# A nanobody against a DUF2336 domain-containing protein

The target was a DUF2336 domain-containing protein from Enterobacterales, possibly a single domain of it.

Target sequence: MDTTIASPLLIDQNLPLDKLLRSASAADLAALADIITDTGRGRVSLADATKKIILQKKRQNSLYTIAPVLSAEICAFGGNTVMNVFRQKKSLAYSVVALDVAKRLGAKVGKAAEIVEIEREIIKKILTNSLKNIKEDEVGALLDINKLNVDREQVNRLLRQGKTEDAASLLIHSCGPYAVSRMLNASQPTALNMVVKAGLPVFGKAIASRAPVLLNPVTAVISTAWMTYELSGPAYRVTVPAVIRVASIRLANIQLQTDQFRSELTKCL

Starting nanobody (VHH): QVQLVESGGGLVQAEGSLRLSCLVSGDLFGISTLGWYRQAPGKQREFVARITSGGTTEYADSVRGRFTISKDNSKKTLYLQMGSLQPEDTAVYYCRLLLWNIYWGQGTQVTVSS

Structure prediction before any mutation:
Amino acid sequence: MDTTIASPLLIDQNLPLDKLLRSASAADLAALADIITDTGRGRVSLADATKKIILQKKRQNSLYTIAPVLSAEICAFGGNTVMNVFRQKKSLAYSVVALDVAKRLGAKVGKAAEIVEIEREIIKKILTNSLKNIKEDEVGALLDINKLNVDREQVNRLLRQGKTEDAASLLIHSCGPYAVSRMLNASQPTALNMVVKAGLPVFGKAIASRAPVLLNPVTAVISTAWMTYELSGPAYRVTVPAVIRVASIRLANIQLQTDQFRSELTKCL
Amino acid sequence: QVQLVESGGGLVQAEGSLRLSCLVSGDLFGISTLGWYRQAPGKQREFVARITSGGTTEYADSVRGRFTISKDNSKKTLYLQMGSLQPEDTAVYYCRLLLWNIYWGQGTQVTVSS
């Protein structure tokens, strides 16, 4: 038995959604609230009282206090059945919602897959679809902007060969699924619309606020793919962005716990 | 810089036993979920067993009671003790490390003769 004082740190990659969301950043929860409430406008499947609570907690920067409410709404939007909303049944477990999304995207996920694996395959599939129309100079710009250490010629060779899924896998492996999830979240139409509406001061004008999209060509291609995505219907326009946001939150949580683990190792050394 | 290297595969008679090892380089061993998967010819890779960083284990129904997953944090080595082997267990066995990325070993062949 190791007699060295060691951190009791455990990383639970399978945190239930409500516990995961309680640990999420205010910015991530605000983005998730915007997805759920259609930027405050509401949705047919979202009760008005629930929308008001979410918007109140968003204004108060206290969305973490209603993590179970956010979790329940994500799970209620999930699946392909409006009946869950109208029958007053409990929503599906989040893993079932995530599996349904993966299946509809055509992602291959094993029966015993953990939630983080399901979320990773969803990210991979969306990235694959987005890369189908990317140009070689856009790949170069993406790698440069994100300071990614990946063999650019290998990526371009795979894309020229039509091996787009292999290229996506290489990018995810080289960049990490967290970085890819952030790029996908930043390119969602809701997120892009918020940047344009806010009038970011990059060039001091509303038109200039679209410059971050131009500086990240993969974000531009992914934004176009979001607008033309075949997973249609109100539930899936909410569910897919929500699942990708949740995936990013989970990966950030894992990264934070990993950094804490490494910090504790340094103290013992 | 995570690398996984499997060893211990080979040919064994039915009802025999075999112990697979997976040496993991890098600093992620102790905080990751580790597992074994297998792929028979012409089939999809399938889950065999996994062990969380805290030691909780899970097994596929087809191997429960016959296989035991374990790890040694000091040696950064994952083990799979396989008992009561049957020809259906013939496959390439892969070691996997799961955290924010998924890392796979190159695999080791297990062949169970009747």

The site took in three parts of the target: an N-terminal loop from Leu9 to Asn14, a middle region spanning Ala112 to Arg120 and Ile172 to Pro177, and a C-terminal helical stretch from Leu251 to Leu265. Residues were numbered sequentially along each chain, without an antibody numbering scheme.

Every structure and every effect on binding described here came from computation, not experiment. Each variant was built on, and compared with, the parent sequence, meaning the best design up to that point. The starting nanobody had no reliably predicted position on the target.

## The CDR3 loop

Leu99→Ile + Asn101→Gly, both in the binder's CDR3, was computed to be unfavorable. The first replacement moved a hydrophobic branch closer to the backbone, and the second exchanged an amide for flexibility. Neither parent nor variant docked convincingly, so contacts could not explain the decline.

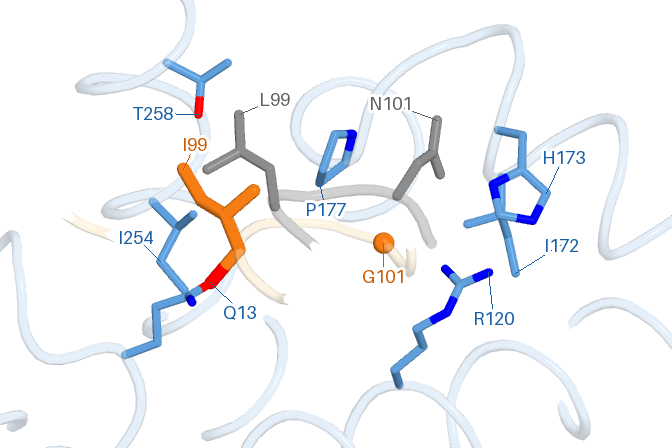
Leu99→Ile + Asn101→Gly near target Gln13, Arg120, His173 and Ile254, with old side chains in gray, new ones in orange and target residues in blue. Only one of the repeated predictions is pictured each time, with dashes for its possible hydrogen bonds; the text counts only contacts that most of the models share.

With Asn101→Glu alone, computed binding went down. This CDR3 replacement put a longer, negatively charged side chain in place of a neutral amide. The placement remained uncertain, leaving no particular target residue to account for the result.

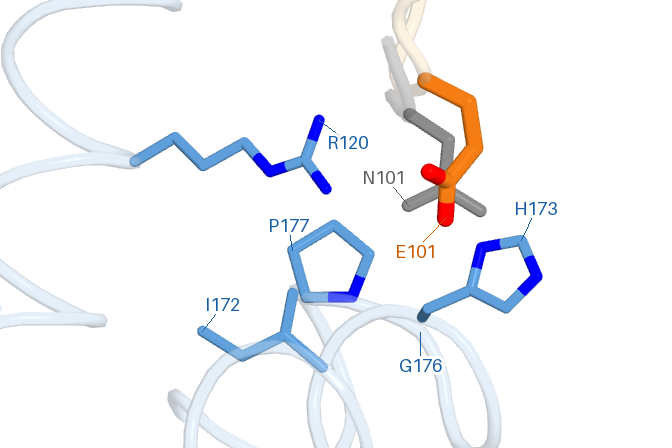
Asn101→Glu with target Arg120, Ile172, His173 and Pro177.

Leu28→Phe + Leu98→Tyr + Leu99→Ser lowered computed binding. It introduced aromatic rings in CDR1 and CDR3, along with a small polar residue at binder position 99. Again there was no dependable pose to interpret, and the starting sequence remained the parent.

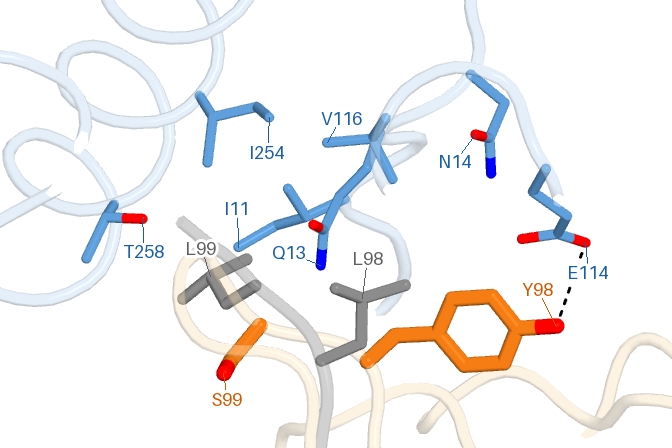
Leu98→Tyr + Leu99→Ser with target Ile11, Gln13, Val116 and Ile254.

## CDR1 and the neighboring loops

For Asp27→Gln + Gly30→Arg + Trp100→Ala, computed binding went up sharply. The nanobody now settled into a well-defined position. In CDR1, Gln27 lay against target Leu265 and Arg30 against target Phe261, while in CDR3, Ala100 made a backbone hydrogen bond to target Gln13.

Glutamine and arginine both have methylene groups that can rest on a hydrophobic surface, and removing a bulky tryptophan may have let CDR3 approach the target's N-terminal loop. The gain could not be divided among the replacements. This variant became the parent sequence.

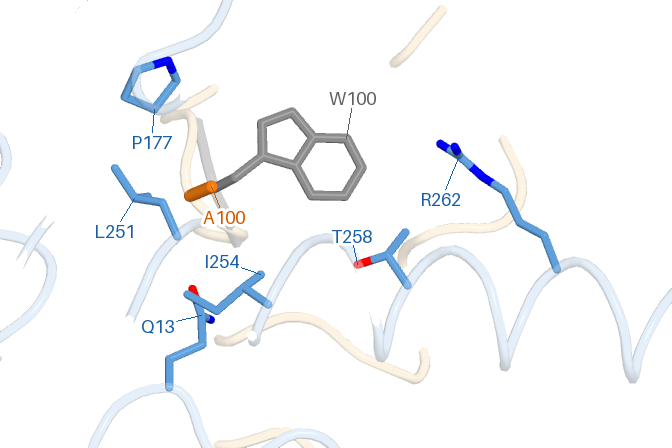
Trp100→Ala with target Gln13, Pro177, Ile254 and Thr258.

Ile31→Val + Gly54→Ser was computed to be favorable. In CDR1, Ile31 had rested on target Ile11, Thr258 and Phe261. The shorter valine kept Ile11 and Phe261 but lost Thr258, and binder Leu28 gained contact with Phe261. In CDR2, Ser54 only grazed target Leu10, as the glycine had.

Trimming position 31 may have let CDR1 sit better against the helix, although a contribution from the serine could not be excluded. Both replacements were carried forward.

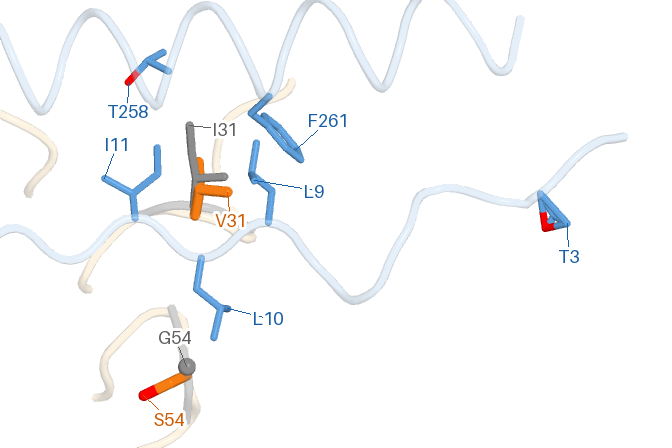
Ile31→Val + Gly54→Ser with target Leu10, Ile11, Thr258 and Phe261.

Computed binding fell steeply with Arg50→Tyr + Leu99→Asn. In the parent, Arg50 of CDR2 hydrogen-bonded to the backbone of target Ala112 and lay against target Glu114. Leu99 of CDR3 nestled among target Ile11, Gln13 and Ile254. The variant could no longer be placed reliably.

Tyrosine removed a positive charge beside an acidic residue, and asparagine brought a polar amide to a largely hydrophobic patch. Either could have caused the loss.

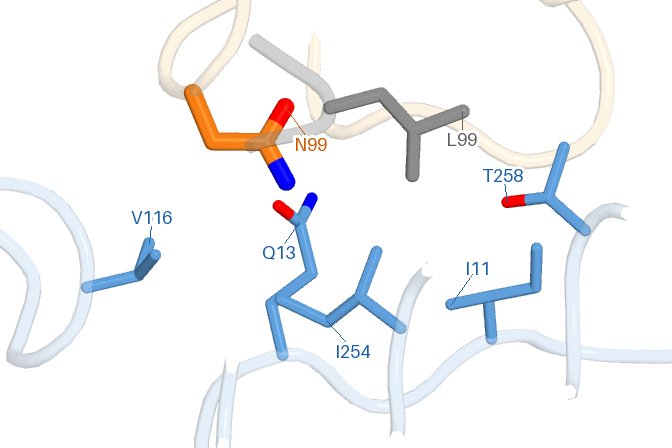
Leu99→Asn, laid onto the earlier design's pose, with target Ile11, Gln13 and Ile254.

Leu28→Ile left computed binding essentially unchanged. The CDR1 leucine had packed against target Thr258 and Phe261, whereas isoleucine merely brushed Phe261 and Arg262. Meanwhile, binder Leu99 picked up contact with Thr258, which may have offset the looser fit. The parent sequence kept its leucine.

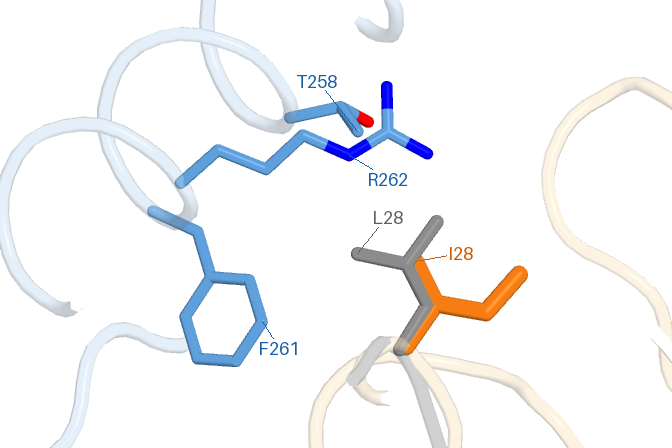
Leu28→Ile with target Thr258, Phe261 and Arg262.

Leu28→Phe + Leu98→Arg + Ala100→Thr was computed to be strongly unfavorable. The defined pose disappeared. In the parent, Leu28 met target Thr258 and Phe261, Leu98 rested on target Val116, and both Leu98 and Ala100 formed backbone hydrogen bonds with target Gln13.

Backbone bonds can survive a change of side chain, but only if the loop keeps its shape. A charge beside Val116 or a branched residue at binder position 100 might have displaced CDR3, or the phenylalanine might have crowded the helix. This variant did not distinguish among them.

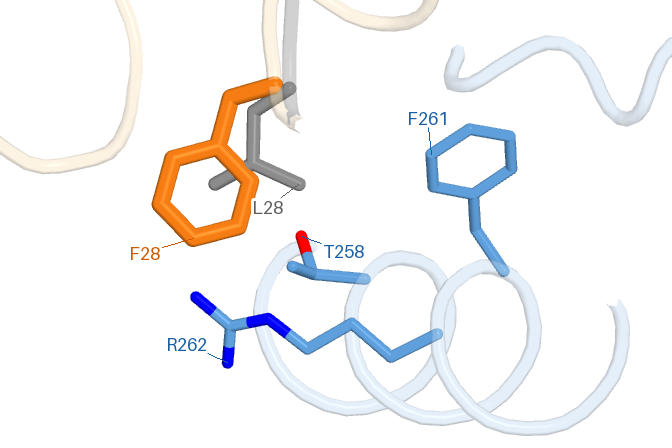
Leu28→Phe, laid onto the earlier design's pose, with target Thr258, Phe261 and Arg262.

Arg30→Ser sent computed binding far down. In the current parent, this CDR1 arginine lay against target Pro8, and with serine the nanobody had no trustworthy placement. That modest contact hardly explained so large an effect. The arginine's reach or charge may have mattered, but the single replacement showed only that serine was a poor substitute in the prediction.

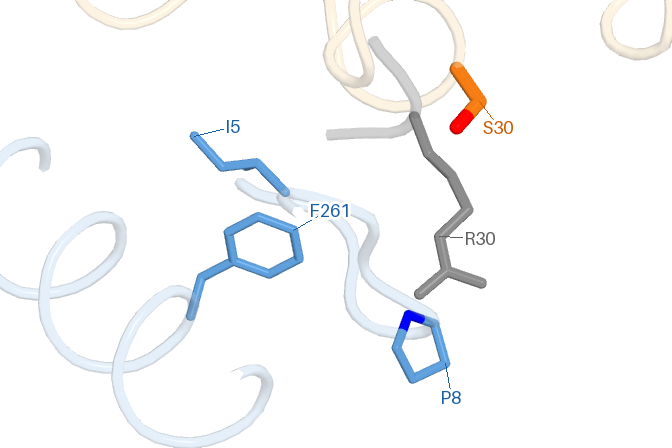
Arg30→Ser with target Ile5, Pro8 and Phe261.

A large drop in computed binding followed Leu28→Gln + Arg30→Tyr + Thr33→Tyr, all in CDR1. Beforehand, Leu28 had packed on target Thr258 and Phe261, Arg30 had met target Pro8, and Thr33 had lightly touched target Gln13 and Glu114. Afterward, no clear pose remained.

The variant made a hydrophobic contact polar, removed the arginine again and put a large ring where a small residue had sat. Each was a plausible cause.

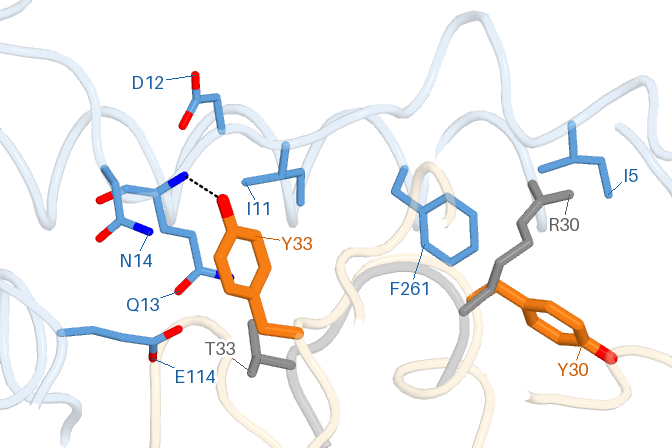
Thr33→Tyr + Arg30→Tyr with target Ile5, Gln13, Glu114 and Phe261.

On its own, Gln27→Glu was computed to be highly unfavorable. Gln27 had lain against target Leu265, and the glutamate variant lost its defined position. Because the two side chains are nearly identical in shape, charge was the likely cause: a carboxylate is costly to shield from water beside a hydrophobic residue. The poorly placed starting sequence had also been acidic here, with Asp27, which fitted this reading without proving it.

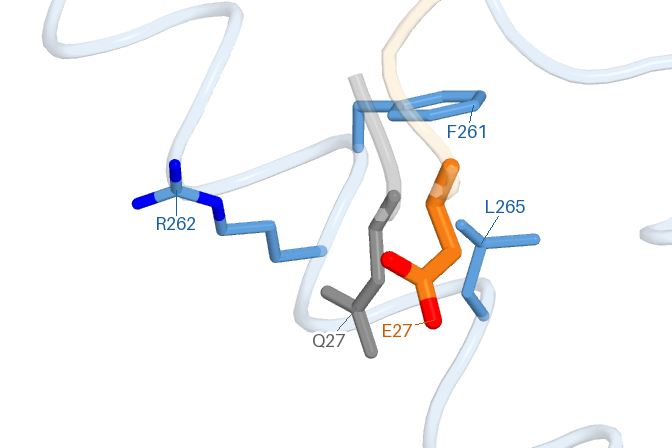
Gln27→Glu with target Phe261, Arg262 and Leu265.

## CDR2, CDR3 and the region around target Glu114

Arg30→Asn + Arg50→Glu + Leu99→Phe brought computed binding down severely. The parent's Arg30 had contacted target Pro8, its Arg50 target Ala112 and Glu114, and its Leu99 target Ile11, Gln13 and Ile254. The variant had no credible pose.

Reversing the charge at binder position 50 would be expected to repel Glu114. However, the variant also shortened residue 30 and enlarged residue 99, so repulsion could not be singled out.

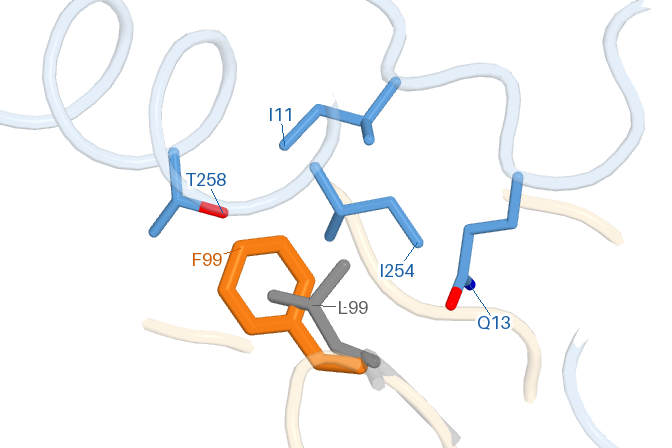
Leu99→Phe, laid onto the earlier design's pose, with target Ile11, Gln13 and Ile254.

With Thr52→Arg, computed binding went up. The CDR2 threonine had scarcely reached target Glu114, whereas arginine formed a salt bridge with it. The added length and positive charge probably turned a marginal contact into a useful one. This variant became the parent sequence.

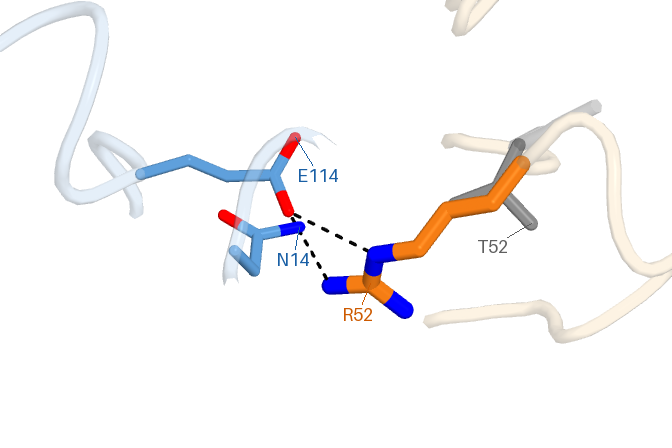
Thr52→Arg with target Asn14 and Glu114.

Arg52→His was computed to be roughly neutral. Histidine exchanged the salt bridge for a hydrogen bond to target Glu114, and binder Glu58 came close to that same acidic residue, a potentially repulsive pairing. The similar outcome suggested that a polar partner able to reach Glu114 could serve without a full positive charge. Arg52 stayed in the parent.

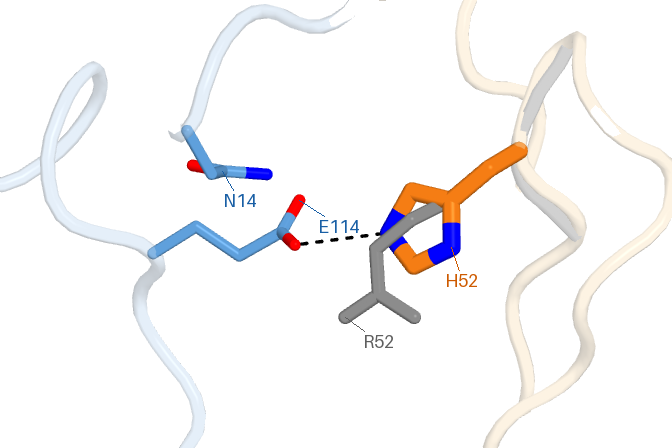
Arg52→His with target Asn14 and Glu114.

Under Arg52→Thr + Leu98→Phe, computed binding went down a long way. Arg52 had formed the salt bridge with target Glu114, while Leu98 had packed against target Val116 and Glu117 and made a backbone hydrogen bond to target Gln13. The variant could not be docked with confidence.

Since the previous parent had held a defined pose with Thr52 and differed from this variant only at position 98, losing the salt bridge could not explain the whole result. The phenylalanine was implicated, perhaps because its rigid ring did not fit the space that leucine had filled.

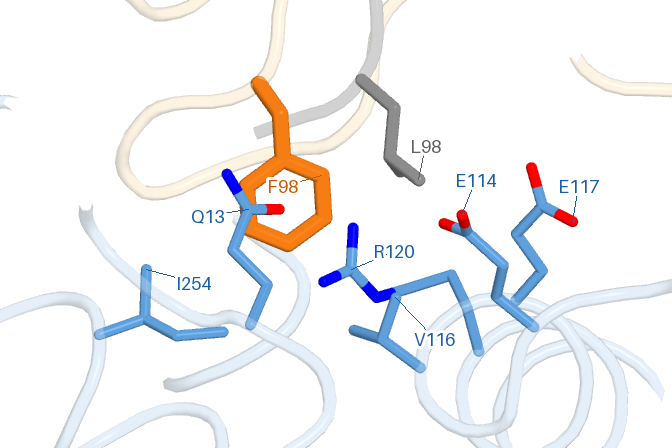
Leu98→Phe with target Gln13, Val116, Glu117 and Arg120.

## The assembled interface

The best design overall carried Asp27→Gln + Gly30→Arg + Ile31→Val + Thr52→Arg + Gly54→Ser + Trp100→Ala. Its computed binding was far above that of the start, and its interface was predicted with confidence.

Final nanobody: QVQLVESGGGLVQAEGSLRLSCLVSGQLFRVSTLGWYRQAPGKQREFVARIRSSGTTEYADSVRGRFTISKDNSKKTLYLQMGSLQPEDTAVYYCRLLLANIYWGQGTQVTVSS

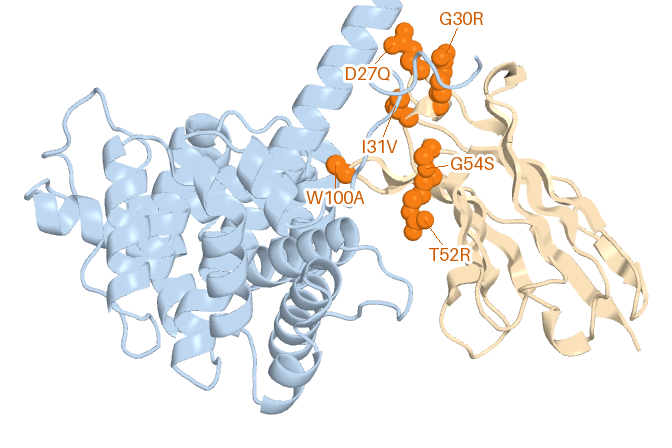
The whole final complex, with the target in pale blue, the binder in pale orange and side chains that differ from the start as orange spheres.

## What the predictions favor against this target

Along the target's C-terminal helix, the predictions favored neutral Gln27 against Leu265, with aliphatic Leu28 and Val31 around Phe261. Val31 also reached target Leu9 and Ile11. Isoleucine was tolerated at binder position 28. Arginine was preferred to serine at position 30, although it had no clear contact in the final model.

Around target Glu114, the favored partners were long and able to donate hydrogen bonds. Binder Arg50 and Arg52 formed salt bridges with it, and histidine did about as well at 52. Nearby, binder Arg96 paired with target Glu117 and framework Phe47 rested on target Ala112, while Ser53 bonded to the backbone of target Ile11. Those three binder positions were never varied.

In CDR3, the favored arrangement had leucines at 98 and 99 covering target Val116, Ile11 and Ile254, a small alanine at 100, and backbone hydrogen bonds to target Gln13. Binder Asn101 bonded to target Arg120 and the His173 backbone, with binder Ile102 and Tyr103 packing against those same residues.

The clearest things to avoid, according to the predictions, were glutamate at binder position 27, serine at 30 and phenylalanine at 98. Glutamate at 101 was also unfavorable, though tested only in the starting sequence. Replacing Arg50 or Leu99 looked risky, but was only tried alongside other replacements.